Client: My target is the bacterial UPF0235 protein VITFI_CDS1612: MARITLYCQPGAKQTQLAGLHDGKPKIQLKAPPVDGEANKALIAFLAARCGVAKSAITIEMGAASRIKRVDVNGVTDAELLAALDLPTP

The starting nanobody is: EVQLVESGGGLVQPGGSLRLSCAASGFKVSSYWMSWVRQAPGKGLEWIGTIVDEWMTVYNPSLKSLVTISRDNSKNTLYLQMNSLRAEDTATYYCAALNSTLEDGKPKKTLYWGQGTTVTVSS

Computed backbone of the complex, before any changes:
Amino acid sequence: MARITLYCQPGAKQTQLAGLHDGKPKIQLKAPPVDGEANKALIAFLAARCGVAKSAITIEMGAASRIKRVDVNGVTDAELLAALDLPTP
Amino acid sequence: EVQLVESGGGLVQPGGSLRLSCAASGFKVSSYWMSWVRQAPGKGLEWIGTIVDEWMTVYNPSLKSLVTISRDNSKNTLYLQMNSLRAEDTATYYCAALNSTLEDGKPKKTLYWGQGTTVTVSS
Repeated sequence: MARITLYCQPGAKQTQLAGLHDGKPKIQLKAPPVDGEANKALIAFLAARCGVAKSAITIEMGAASRIKRVDVNGVTDAELLAALDLPTP
Repeated sequence: EVQLVESGGGLVQPGGSLRLSCAASGFKVSSYWMSWVRQAPGKGLEWIGTIVDEWMTVYNPSLKSLVTISRDNSKNTLYLQMNSLRAEDTATYYCAALNSTLEDGKPKKTLYWGQGTTVTVSS
């Protein structure tokens, strides 16, 4: 299981990785800025990127916040970072 | 002005331990992905590891048991603890700071490097 804090930006034109915001991976979500819809979009995006079921993904903290702490079961820390397309230097 | 200054390098015997420091100025170490990278004489760059936040530090699998990366946000300093050093660990050690943004839909990376500190492992 890997855990990471993300910065999520709903209401975007497309769902995509957008670099870092204050050190947090920034994810733009093509979803309304309503917590249930944005959270569903985030979980779907992460599941697809990590190759895991949506049920493997838990928003541990910040469900109503742009800053969200997320657990992903079935991946290592290295696998999660690779799935976020933020390579090491 | 952004600066990264490594220190703590020197001569150490095989089997020894050493802690390197990287003092940062002009930005907060908590706002960048901070990495250690090394370059042995005549070889390319080898990534050691990256600290992402308080829960996630990712290491090169071949070095994971030998190194620990930490940071002290109040001193704005990154650390590399190295144990059980061998001759093949002789290298110049660099810290690096990475930020990334989208600019017009394209990823743009900002990467800062220190000047390096040299570690020599020899009898």

Where does it sit?

Consultant: With each chain numbered sequentially, CDR1 meets the target's Asp22–Gly23 loop and nearby leucines. CDR2 covers target strand residues Arg3, Ile4 and Arg69 and the helix bearing Asp77 and Leu81. CDR3 runs along target Ala18 to Leu20 and reaches Pro87 in the tail. All structures and outcomes here are computed, not measured.

Client: What do V52I, L102K and K109D do in the first round?

Consultant: Together they are expected to reduce affinity. Binder Val52, Leu102 and Lys109 originally rest against target Leu81, Ala18 and Pro87, respectively. The variant cannot be placed reliably, so the cause is unclear. The start remains the incumbent, our best design so far.

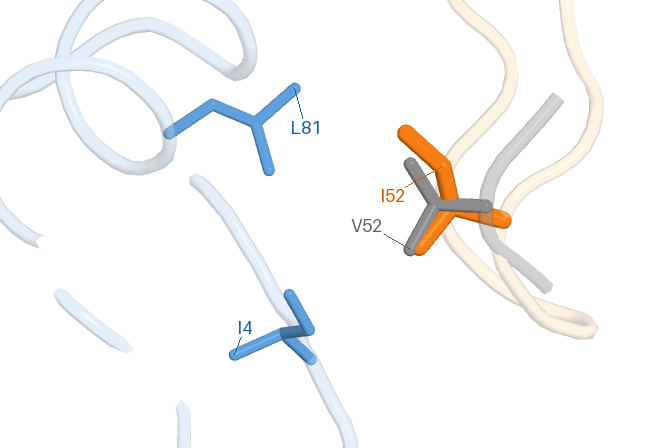
V52I is shown near target Ile4 and Leu81, with the old side chain gray, the new one orange and the target blue. These views use one predicted model apiece and draw its polar contacts as dashes; a bond that most other predictions lack is treated as absent in the text.

Client: And S31N, N99Q and L102Y?

Consultant: That set is computed to be unfavorable. Binder Ser31 hydrogen-bonds to target Asp22 and Gly23, Asn99 grazes target Leu20, and Leu102 meets target Ala18. Without a dependable model of the variant, no single mutation takes the blame.

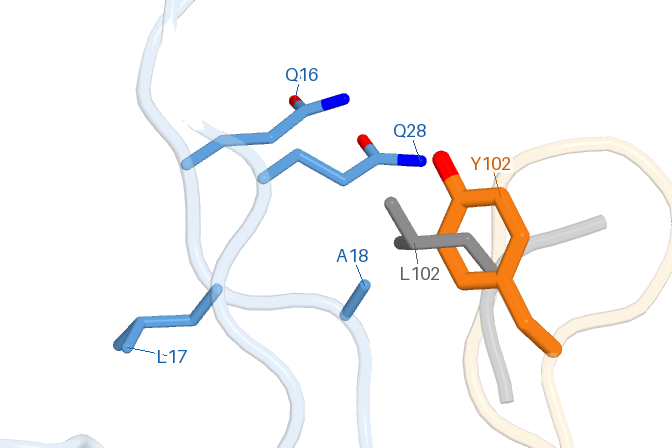
L102Y is shown with target Gln16, Leu17, Ala18 and Gln28.

Client: What about W55D with L111W?

Consultant: Predicted affinity hardly moves, so the incumbent stays. Binder Asp55 gives up the tryptophan's packing against target Arg3 and Arg69, despite its complementary charge. Trp111, unlike leucine, reaches target Pro87, Thr88 and Pro89. Gains there and elsewhere may offset the loss.

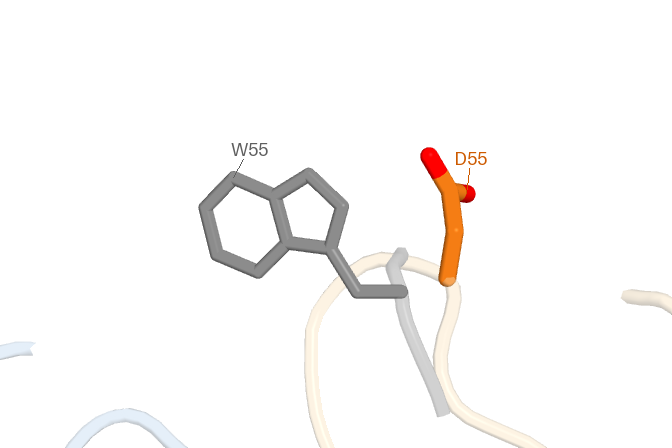
W55D is shown with the old binder laid onto the new pose.

Client: L111F alone?

Consultant: It is computed to be neutral and is not kept. Neither leucine nor phenylalanine makes lasting contact with the target here.

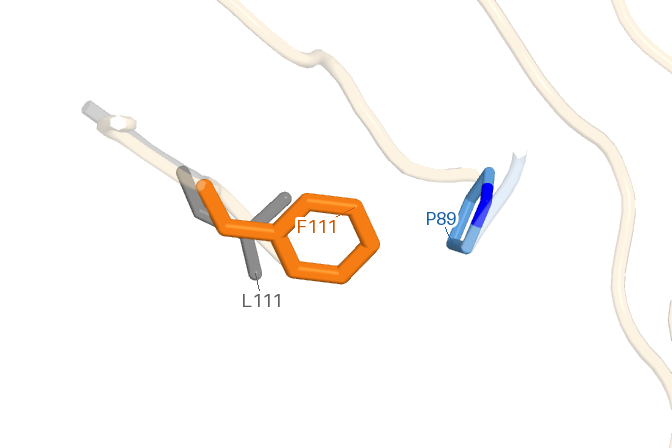
L111F is shown with target Pro89.

Client: How does L102N fare?

Consultant: It is expected to reduce affinity. The binder's leucine covers target Ala18, and a polar amide may suit that methyl group poorly, though the variant's placement is uncertain.

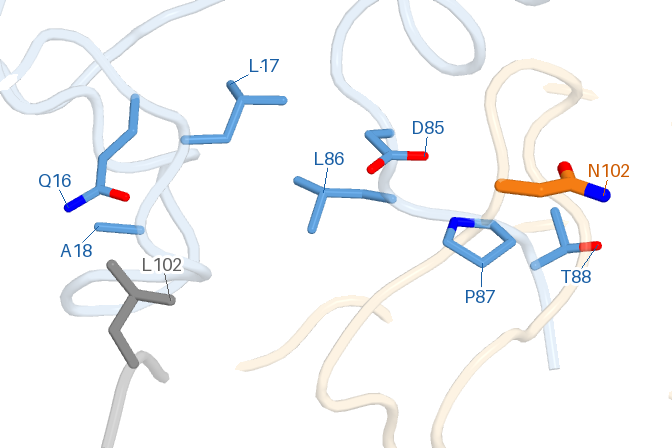
L102N is laid onto the earlier pose, beside target Gln16 to Ala18 and Asp85 to Thr88.

Client: W55F and S100I?

Consultant: The pair is expected to enhance affinity and becomes the incumbent. Binder Phe55 keeps an aromatic face against target Arg3 and Arg69. Ile100 retains serine's backbone hydrogen bond to target Leu20 while adding packing against Gly19 and Pro87. That extra nonpolar contact may help, but neither mutation is isolated. Elsewhere, binder Trp47 replaces Ser35 against target Pro89, and binder Val52 and Val58 leave target Leu81.

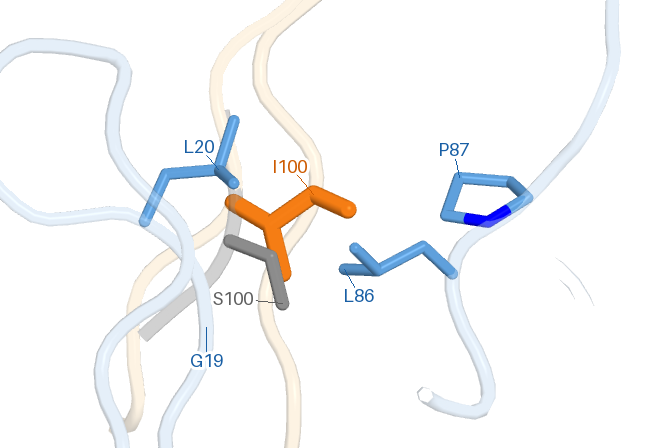
S100I is shown with target Gly19, Leu20, Leu86 and Pro87.

Client: What does M56I do?

Consultant: Affinity is expected to stay about level, so Met56 remains. Both hydrophobic side chains lie against target Ile4, Asp77 and Leu81, suggesting some freedom of shape here.

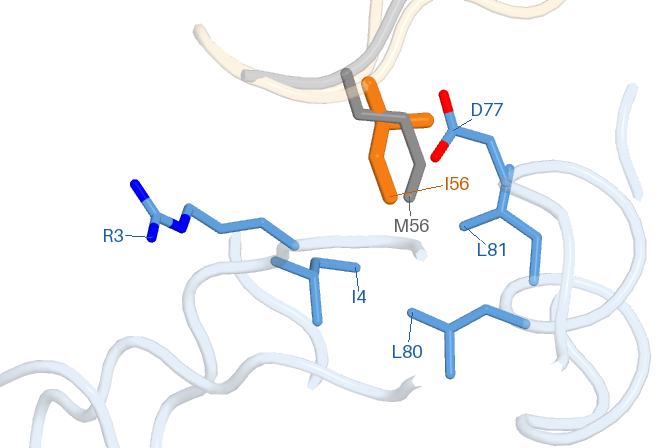
M56I is shown among target Arg3, Ile4, Asp77, Leu80 and Leu81.

Client: And I100V?

Consultant: This is also computed to be neutral, and Ile100 stays. Valine preserves the packing on target Gly19 and Pro87 and the backbone bond to Leu20, so the smaller branched side chain seems sufficient.

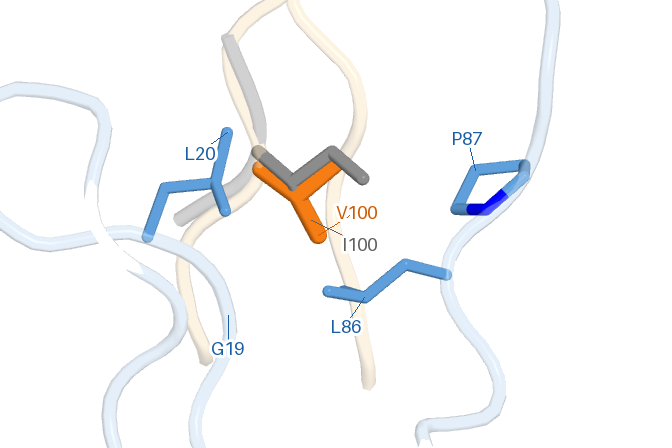
I100V is shown with target Gly19, Leu20, Leu86 and Pro87.

Client: What happens with T57P?

Consultant: It is computed to be strongly unfavorable. Binder Thr57 only brushes target Asp77, and the variant has no trustworthy placement. Proline removes a backbone NH and restricts the chain, so it may distort CDR2 between the contacting Met56 and Val58.

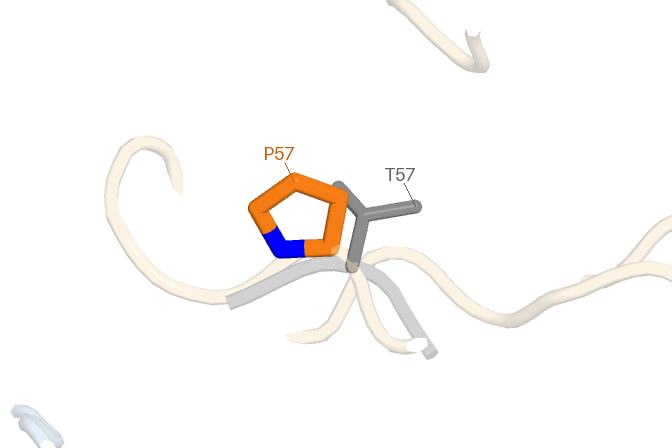
T57P is shown on the binder.

Client: S30T?

Consultant: This mutation is computed to be favorable and is carried forward. Serine and threonine both merely skim target Asp22 and Gly23, so the contacts do not explain the gain.

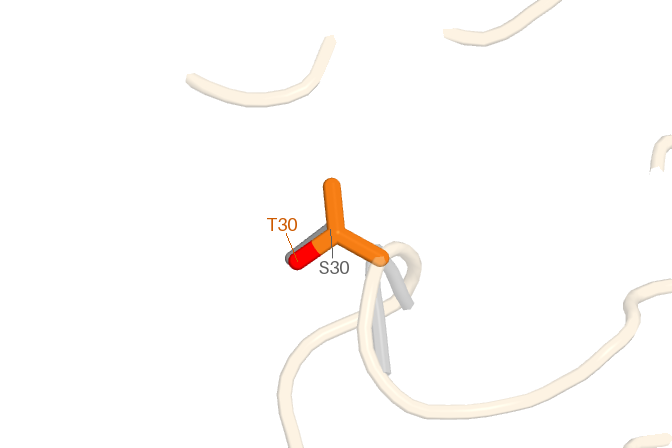
S30T is shown on the binder.

Client: How about S31N, W33P and F55W together?

Consultant: They are expected to reduce affinity. Binder Trp33 spans target Leu20, Leu81 and Leu86 and hydrogen-bonds to the Gly23 backbone, whereas proline keeps only Leu20. Binder Asn31 preserves serine's hydrogen bonds but not its packing, and Trp55 still meets the target arginines. Losing the large indole at 33 is the likeliest cause, though this round cannot prove it.

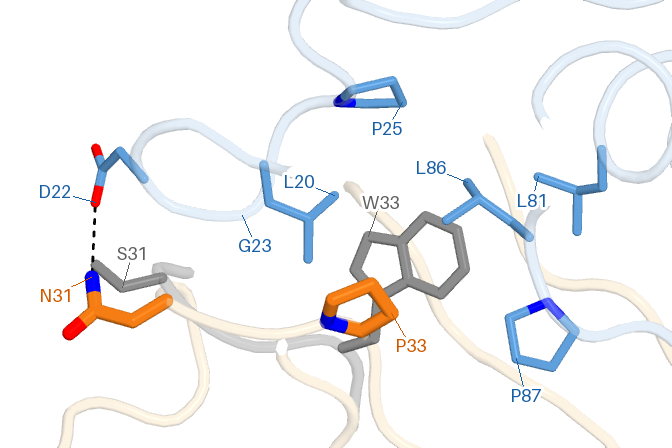
W33P and S31N are shown with target residues including Leu20, Asp22, Gly23, Leu81 and Leu86.

Client: T30N with L98Y?

Consultant: The combination is computed to be unfavorable. Binder position 30 loses its faint contact with target Gly23, and position 98 its faint contact with target Leu20. Binder Ser31 also stops packing against target Asp22. Either mutation could be responsible.

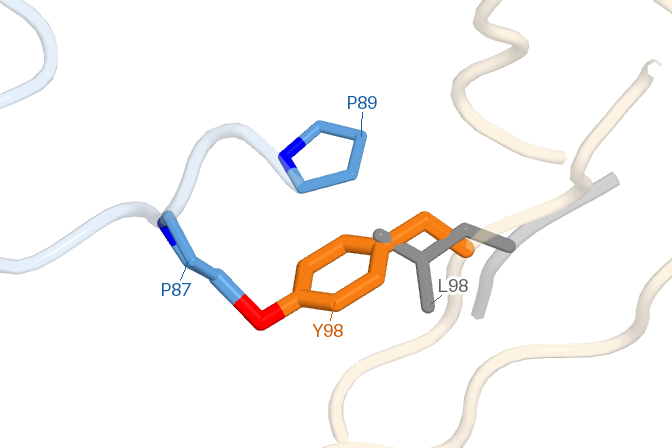
L98Y is shown with target Pro87 and Pro89.

Client: And N99L?

Consultant: Reduced affinity is expected. Binder Asn99 lightly touches target Leu20, while leucine finds no stable partner. So small a contact change leaves the result largely unexplained.

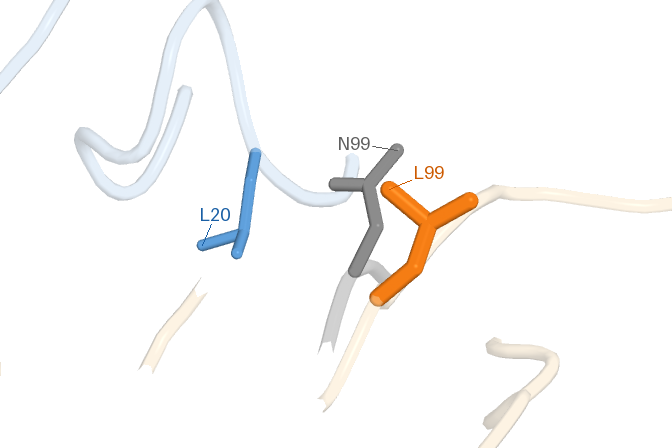
N99L is shown with target Leu20.

Client: What of T50V?

Consultant: It is expected to enhance affinity and joins the incumbent. Swapping a hydroxyl for a methyl in CDR2 turns a glancing contact with target Pro89 into real packing, plausibly a better match for that nonpolar ring. Binder Trp33 also gains target Pro87, and Val58 gains target Asp77 and Ala78.

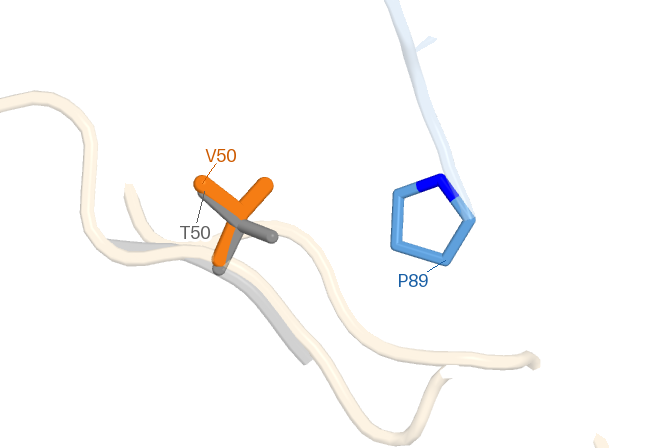
T50V is shown with target Pro89.

Client: T57S, L102M and P107L?

Consultant: This round is computed to be favorable, and all three are kept. In CDR3, the longer Met102 holds target Ala18 and extends to Gln16. Binder Leu107 settles against target Leu17 and Ala18, where proline had no persistent contact. Ser57, like threonine, scarcely reaches target Asp77. Wider coverage of the strand may explain the gain, but the credit belongs to the set.

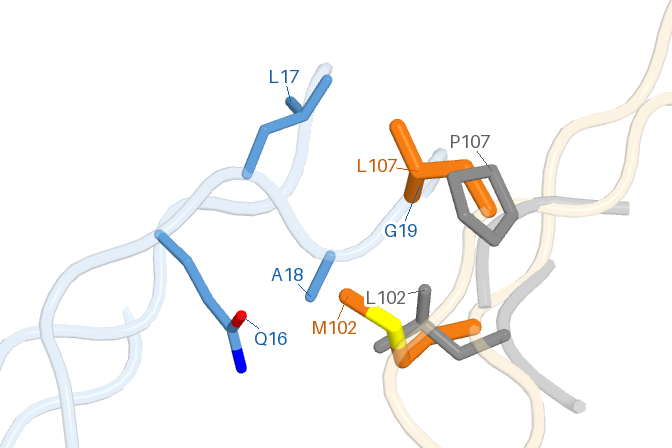
L102M and P107L are shown along target Gln16 to Gly19.

Client: What does V52T do?

Consultant: It is expected to reduce affinity sharply. In the incumbent, Val52 sits against target Ile4, while threonine loses that contact and just grazes target Gly23. A hydroxyl is probably costly in this hydrophobic spot. Binder Ser31 also loses packing on target Asp22, and Trp47 on target Pro87 and Thr88.

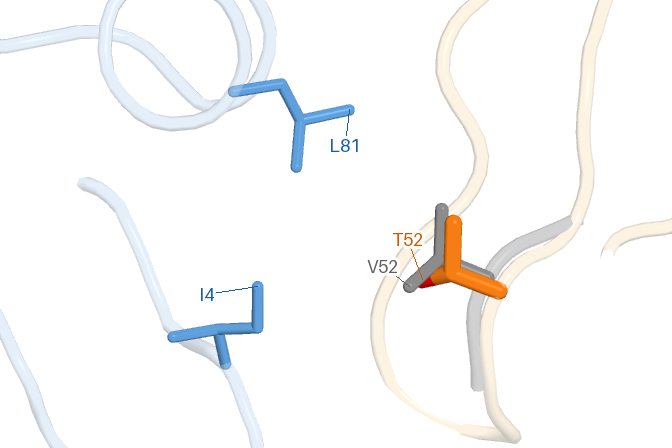
V52T is shown with target Ile4 and Leu81.

Client: And V58F?

Consultant: It is computed to be unfavorable. Phenylalanine keeps valine's contacts with target Asp77, Ala78 and Pro89 and adds Leu81. However, binder Trp47 loses target Pro87 and Thr88, and Val50 loses target Pro89. The bulky ring may push the target's tail away from them.

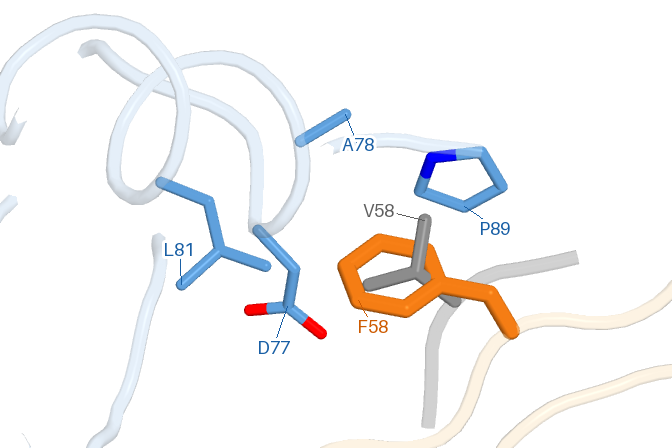
V58F is shown with target Asp77, Ala78, Leu81 and Pro89.

Client: Which design comes out best?

Consultant: The one carrying S30T, T50V, W55F, T57S, S100I, L102M and P107L. It is computed to be far more favorable than the start, with a confidently modelled interface: EVQLVESGGGLVQPGGSLRLSCAASGFKVTSYWMSWVRQAPGKGLEWIGVIVDEFMSVYNPSLKSLVTISRDNSKNTLYLQMNSLRAEDTATYYCAALNITMEDGKLKKTLYWGQGTTVTVSS

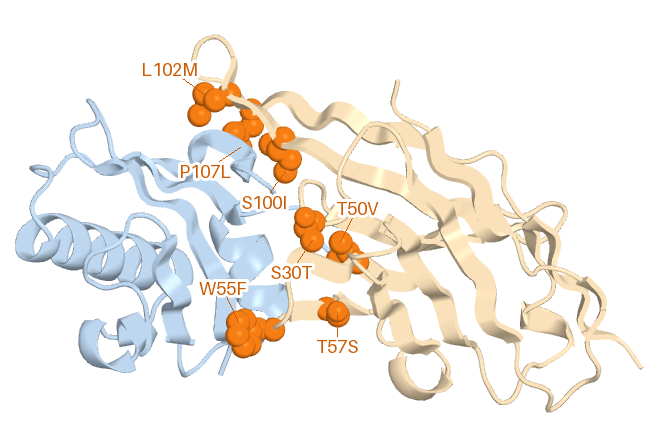
The final complex shows the target in pale blue, the binder in pale orange and the side chains that differ from the start as orange spheres.

Client: So what does this target want from a binder?

Consultant: The predictions favor broad nonpolar packing around backbone hydrogen bonds. In CDR1, Trp33 covers the target's leucines while Ser31 bonds to its Asp22–Gly23 loop, and threonine is preferred to serine at 30. In CDR2, they favor valines at 50, 52 and 58, facing target Pro89, Ile4 and the helix, with framework Trp47 against the tail. An aromatic at 55 suits the target's arginines, and methionine or isoleucine serves at 56. In CDR3, isoleucine or valine at 100 fits beside target Gly19 and Leu20, while binder Met102 and Leu107, favored as part of a set, cover the neighboring stretch of strand.

The predictions argue most strongly against proline at 57 and threonine at 52. They also disfavor asparagine at 102, leucine at 99 and phenylalanine at 58, so added hydrophobic bulk appears useful only where it reaches the target without displacing its neighbors.